Researcher: The target is a GFA family protein from Alphaproteobacteria: MSAREPSCGCGRIRPHCSGAPVRISVCHRLECRKRAGSAFGAQARFLKANVETWGEPSAFARRGDEGSIATFRFCANCGSTVWRKADSDEERIAVAIGAFANPAFPQPRFSVYEARKRARVAFDERPPVEHER

The starting nanobody, numbered sequentially, is: QVQLQESGGGLVQAGGSLRLSCAASAALSSFDSVGWYRQAPGKERAAAAAANSRGNTYAADSVKGRFTISRDNAKNTVYLQMNSLKPEDTAVYYCAAFELFSSGGNYWGQGTQVTVSS

Folding the sequences together gives this model.
Amino acid sequence: MSAREPSCGCGRIRPHCSGAPVRISVCHRLECRKRAGSAFGAQARFLKANVETWGEPSAFARRGDEGSIATFRFCANCGSTVWRKADSDEERIAVAIGAFANPAFPQPRFSVYEARKRARVAFDERPPVEHER
Amino acid sequence: QVQLQESGGGLVQAGGSLRLSCAASAALSSFDSVGWYRQAPGKERAAAAAANSRGNTYAADSVKGRFTISRDNAKNTVYLQMNSLKPEDTAVYYCAAFELFSSGGNYWGQGTQVTVSS
Repeated sequence: MSAREPSCGCGRIRPHCSGAPVRISVCHRLECRKRAGSAFGAQARFLKANVETWGEPSAFARRGDEGSIATFRFCANCGSTVWRKADSDEERIAVAIGAFANPAFPQPRFSVYEARKRARVAFDERPPVEHER
Repeated sequence: QVQLQESGGGLVQAGGSLRLSCAASAALSSFDSVGWYRQAPGKERAAAAAANSRGNTYAADSVKGRFTISRDNAKNTVYLQMNSLKPEDTAVYYCAAFELFSSGGNYWGQGTQVTVSS
């Protein structure tokens, strides 16, 4: 199985991700856009057992609308968020797609919270993307 | 609050060996990563060796084959066996334990000096 080493912008935070991501998605929630500084958030979920990390990440915890806690791990030196862990998802870690910095990284198959999506954002539908409001 | 206490540092001649110990105030299984980080004069702190809760280990290229991390879960203690020491290994060595996949924290020891003379 392939292994990947995404990183923060300066390289100090370097997870090792083995195996394929179990889900790749974009998120149009306003909070995801603010966190990402982008028109949408984009993340790949891996099984927690397949992710190891080295380096000293900082943490920011946020309570969601349903009361669960999500913790974002970021580099205090360069500001990049590298992964997120939700208390409601015991088995998976969401890694920021941009941390891979790889144009061949697999494309998203899910686009969620599209009630908030900017109208000019569109995706390649080959293969089809599952759209969720 | 988790506390980590290092011991075993000191002065050693090149080619020699040292064993560092780190006693944790919590069960080692409560951490996603335990390990040793070092900071040489004028350099940034960097990982030397680490282990996850499943026993998989990492060692920096500069220490592969010479440094071995191990743990004793009954004593809540992490060890670093350092063999074939070189003057370049001179640094303050810190024990670290991280709760990386939860809202938990990063915990550090106070550091122990290792000095390798030629």

Modeller: All structures and binding effects discussed here are computed predictions, not laboratory measurements.

Researcher: What does N106→R do in the binder's CDR3?

Modeller: It ranks lower than the starting design, which remains the running best. N106 only grazes target E56, P57 and R73. The mutant has no reliable pose, but a long, positive arginine might be crowded there or repelled by R73.

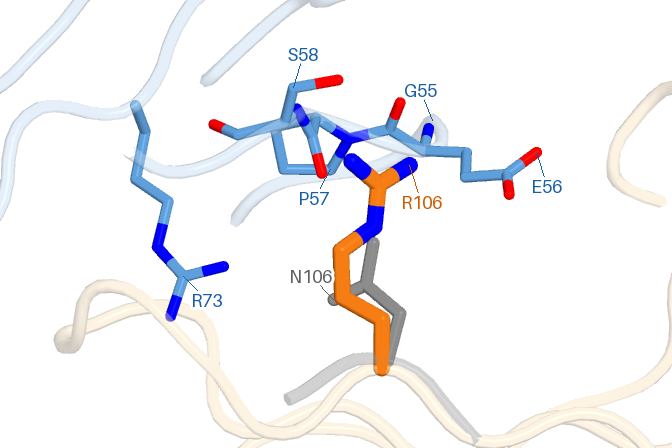
N106→R overlaid on the earlier pose, with the old side chain gray, the new one orange, and target residues including E56, P57 and R73 blue. Only one of the repeated predictions is pictured each time, with dashes for its possible hydrogen bonds; the description keeps to bonds found in a majority of the models.

Researcher: And F101→D, in the same loop?

Modeller: That scores below the start. F101 rests against target K48, V51, W83, K85 and I93, where the lysine stems can extend a hydrophobic surface. Aspartate's placement is uncertain, but a short, charged group probably covers that surface poorly.

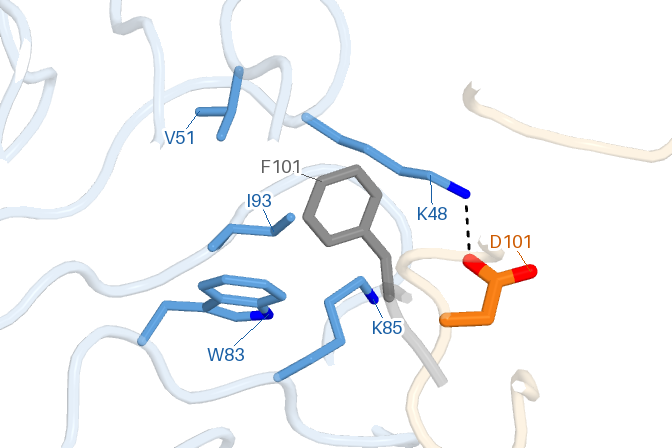
F101→D with target K48, V51, W83, K85 and I93.

Researcher: How does N106→Y fare?

Modeller: It ranks far lower and cannot be placed with confidence. Since both tyrosine and arginine lose to asparagine, limited room beside target E56, P57 and R73 is a likelier explanation than charge alone.

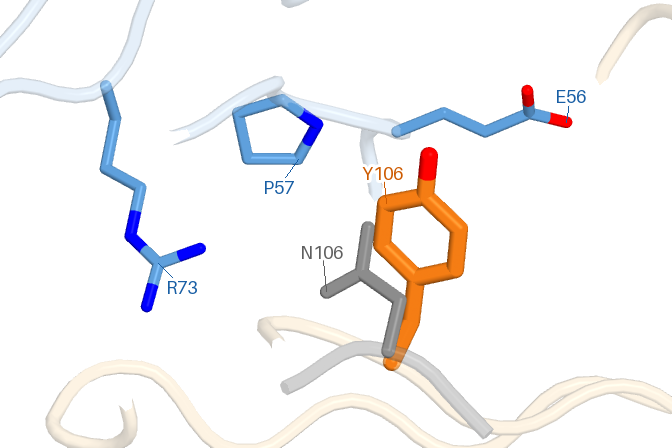
N106→Y with target E56, P57 and R73.

Researcher: What about E99→N + L100→V in CDR3?

Modeller: The pair is expected to reduce affinity. Both original residues hydrogen-bond through their backbones to target R73, and L100 also bonds to W83 and lies against T53 and P57. The shorter, beta-branched valine might disturb this arrangement, but the new contacts are uncertain and neither substitution is isolated.

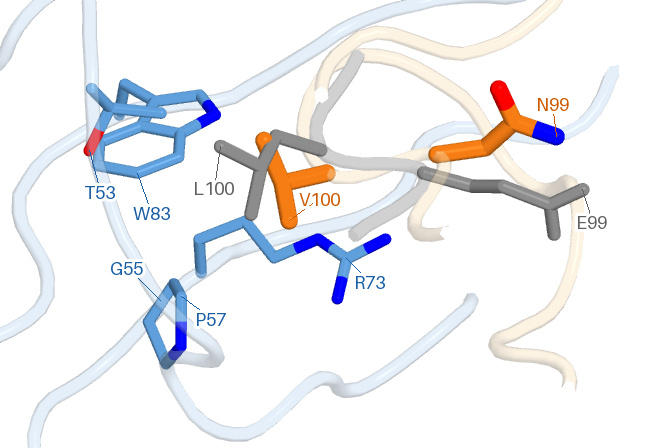
E99→N + L100→V with target T53, G55, P57, R73 and W83.

Researcher: What happens with F101→Q?

Modeller: It scores far below the start, with no dependable pose. Neutral glutamine loses as aspartate does, suggesting that the patch around target V51, W83 and I93 needs hydrophobic cover.

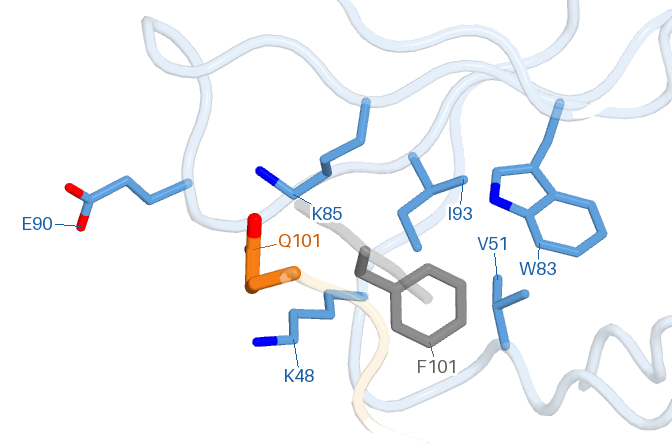
F101→Q with target residues including V51, W83 and I93.

Researcher: And G104→P, further along CDR3?

Modeller: This mutant ranks lower. The backbone of G104 hydrogen-bonds to target R73. Proline restricts backbone angles and could bend the loop away from that bond, though its actual position is unresolved.

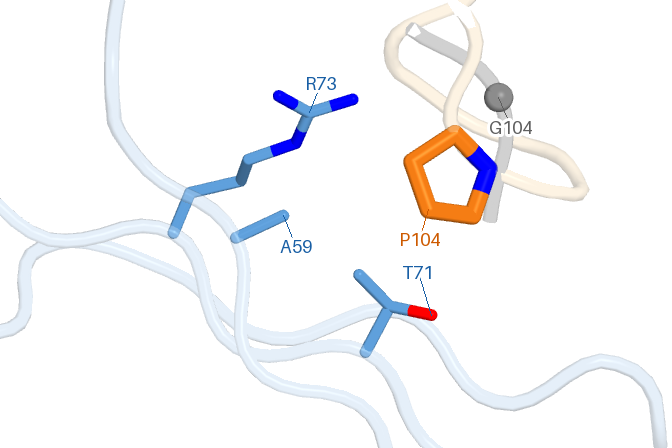
G104→P with target A59, T71 and R73.

Researcher: How about Y58→F + L100→S, spanning CDR2 and CDR3?

Modeller: Together they score below the start. Y58 lies against target W54, and L100 against T53 and P57. Phenylalanine keeps a ring, whereas serine gives up leucine's hydrophobic bulk. That makes serine the likelier cause, but a double mutant without a trustworthy pose cannot settle it.

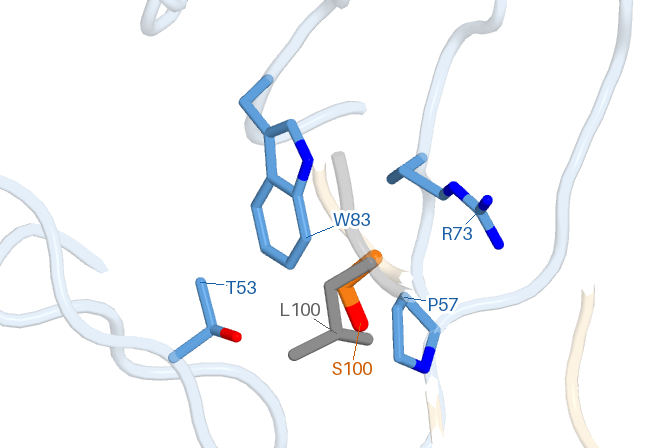
L100→S with target T53, P57, R73 and W83.

Researcher: What does E99→M do?

Modeller: It ranks about level with the start and is not kept. Methionine preserves the hydrogen bond to target R73. That bond uses the binder's backbone, which may explain why such a different side chain is tolerated.

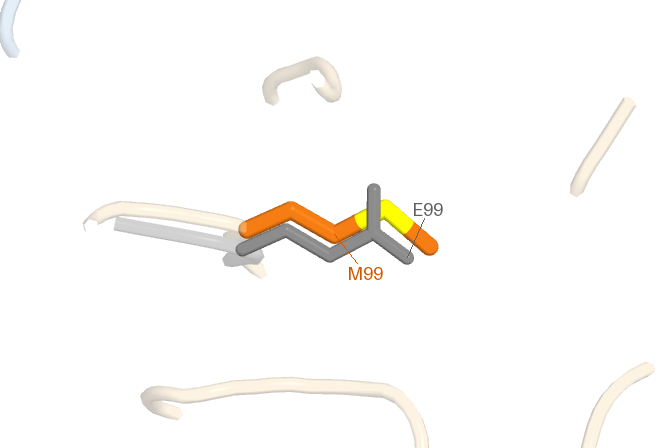
E99→M, with no target residue close enough to be drawn.

Researcher: And F101→L + S102→R in CDR3?

Modeller: They are expected to reduce affinity, and the mutant's binding geometry is unclear. Leucine may cover the patch around target W83 less fully than phenylalanine. S102 bonds through its backbone to target R73, so arginine could also bring like charges together. Either substitution could be responsible.

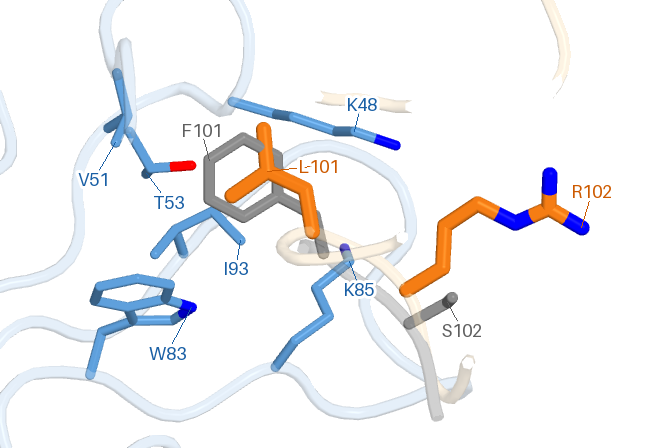
F101→L + S102→R with target K48, V51, T53, W83, K85 and I93.

Researcher: What comes of Y58→L + F98→W, in CDR2 and CDR3?

Modeller: The ranking is essentially unchanged, so the start remains the running best. L58 still meets target W54. Where F98 only brushes target G55, W98 hydrogen-bonds to its backbone and presses against G55 and E56. Binder N106 also gains a bond to R73. These added contacts don't explain the flat result.

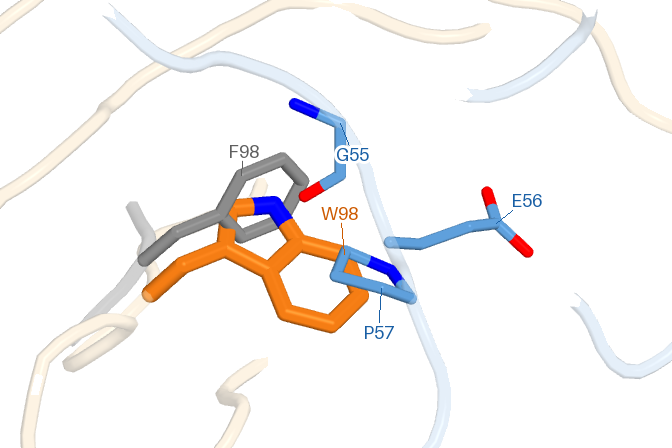
F98→W with target G55, E56 and P57.

Researcher: How about Y58→R + L100→F?

Modeller: This mutant ranks higher and becomes the running best. R58 keeps the contact with target W54 and adds a hydrogen bond to the backbone of R14, despite their like charges. F100 retains leucine's contacts and adds packing against target W83. In the binder's framework, Y37 now touches target G55 and bonds to its backbone, while A47 meets W54. This comparison cannot divide the credit between the substitutions.

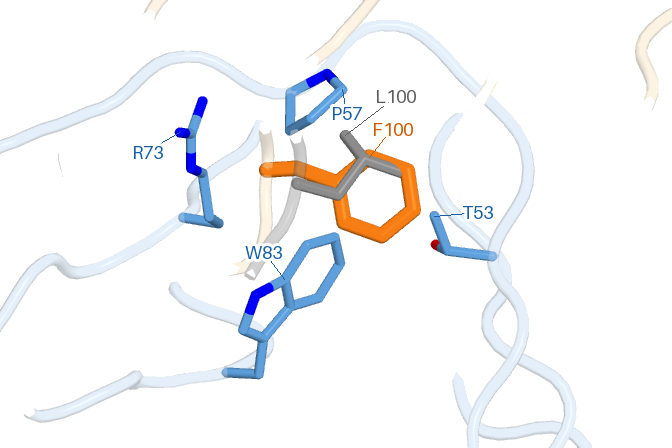
L100→F with target T53, P57, R73 and W83.

Researcher: What does N52→Y in CDR2 do on that background?

Modeller: It scores far above the running best and is carried forward. N52 touches and hydrogen-bonds to target E52. Tyrosine gives up that bond but lies across E52 and T53 and bonds to the T53 backbone. Binder S33 also gains a bond to T53, and R58 now meets E52 and bonds to its backbone. The ring probably supplies both a broad packing surface and the reach to place its hydroxyl.

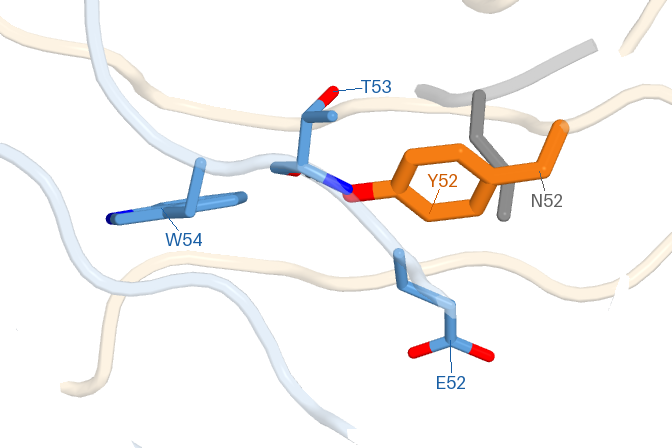
N52→Y with target E52, T53 and W54.

Researcher: And Y52→R + F101→L?

Modeller: That pair ranks far lower than the running best. R52 touches target E52 and bonds to the A49 backbone, but loses tyrosine's hold on T53. L101 stays on the hydrophobic patch, trading contact with target K85 for W83. Binder N56 and R58 lose their bonds to E52. These losses apparently outweigh new contacts from binder F100 to target E56 and from S103 to D87, though both substitutions may contribute.

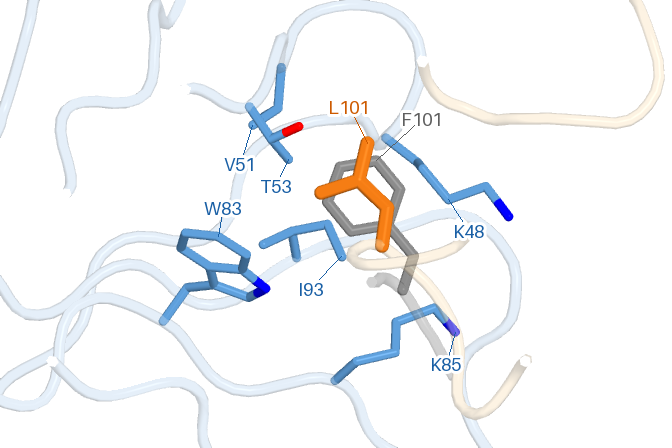
F101→L with target K48, V51, T53, W83, K85 and I93.

Researcher: What about Y52→K alone?

Modeller: It is expected to reduce affinity sharply. Lysine still touches target E52, but forms no salt bridge and loses the T53 contacts. The bonds from binder S33 to T53 and from R58 to the E52 backbone disappear, as does R54's packing against target A49. Tyrosine's shape and hydroxyl seem to matter more here than an opposite charge.

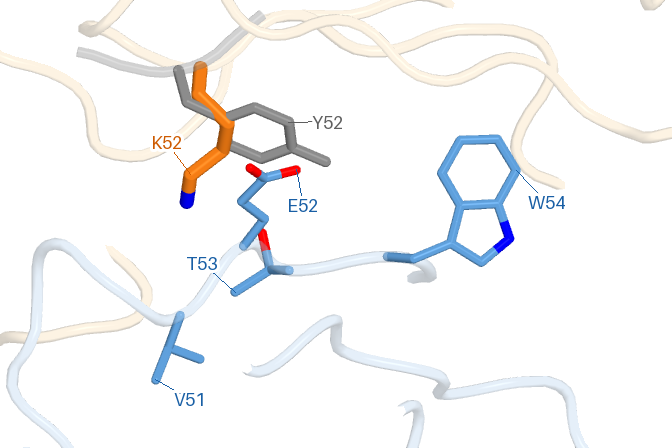
Y52→K with target V51, E52, T53 and W54.

Researcher: How does R58→Q + S102→D fare?

Modeller: It scores far below the running best. There, R58 forms a salt bridge with target E5, bonds to the backbones of R14 and E52, and lies against E52 and W54. Shorter, neutral glutamine cannot make that salt bridge, and aspartate might disturb the backbone bond from S102 to target R73. With no reliable pose for the mutant, the cause stays open.

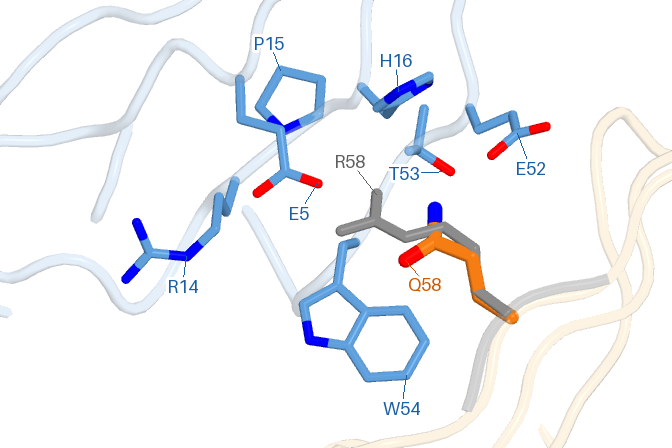
R58→Q overlaid on the earlier pose, with target residues including E5, R14, E52 and W54.

Researcher: And F100→L, which restores the original CDR3 residue?

Modeller: It ranks higher and becomes the running best. Leucine keeps the packing against target T53, P57 and W83 and the backbone bonds to R73 and W83, giving up the ring's packing against R73. Binder F98 now meets target E56, and N106 and W108 hydrogen-bond to it. Binder R45 loses its salt bridge to E56, and S33 its bond to T53. The smaller side chain may let CDR3 settle more comfortably.

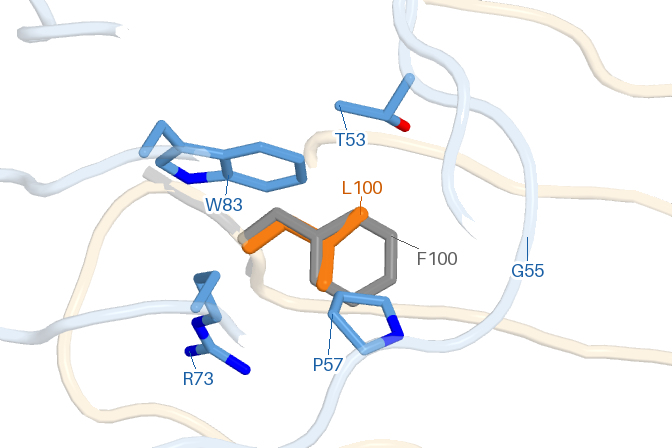
F100→L with target T53, G55, P57, R73 and W83.

Researcher: Which design is best overall?

Modeller: The one carrying N52→Y + Y58→R, which ranks far higher than the start: QVQLQESGGGLVQAGGSLRLSCAASAALSSFDSVGWYRQAPGKERAAAAAAYSRGNTRAADSVKGRFTISRDNAKNTVYLQMNSLKPEDTAVYYCAAFELFSSGGNYWGQGTQVTVSS

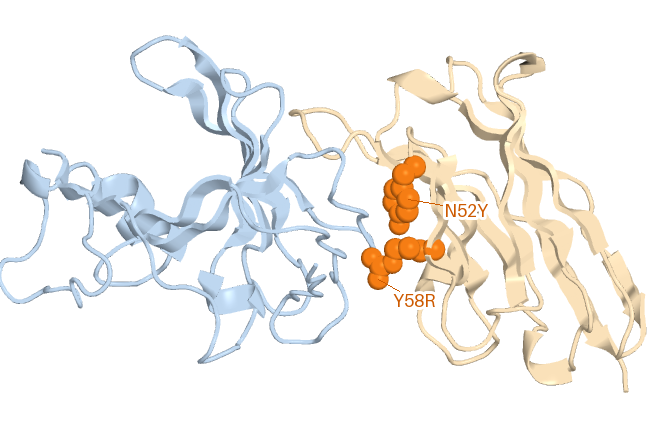
The final complex, with the target pale blue, the binder pale orange, and the side chains from N52→Y + Y58→R as orange spheres.

Researcher: What does this target want from a binder?

Modeller: In CDR2, the predictions favor tyrosine at 52, covering target E52 and T53 and bonding to the T53 backbone. They also appear to favor arginine at 58, whose stem can lie on target W54 while its tip reaches E5 and nearby backbone groups. That is an inference, since Y58→R never appears alone, though the benefit of reversing its partner substitution supports it.

In CDR3, they favor phenylalanine at 101 on the target's V51, W83 and I93 patch, and leucine over phenylalanine at 100, at least alongside Y52 and R58. The loop's shape seems important too, because the backbones of 99, 100, 102 and 104 all bond to target R73. Around this core, binder R54 and N56 hold target A49 and E52, while framework Y37, E44 and W108 engage G55, R12 and E56, respectively.

The predictions disfavor polar replacements at 101, bulky residues at 106, proline at 104 and lysine at 52. Arginine at 52, glutamine at 58, small residues at 100, leucine at 101 and charges at 102 also look risky, although that evidence comes only from paired substitutions.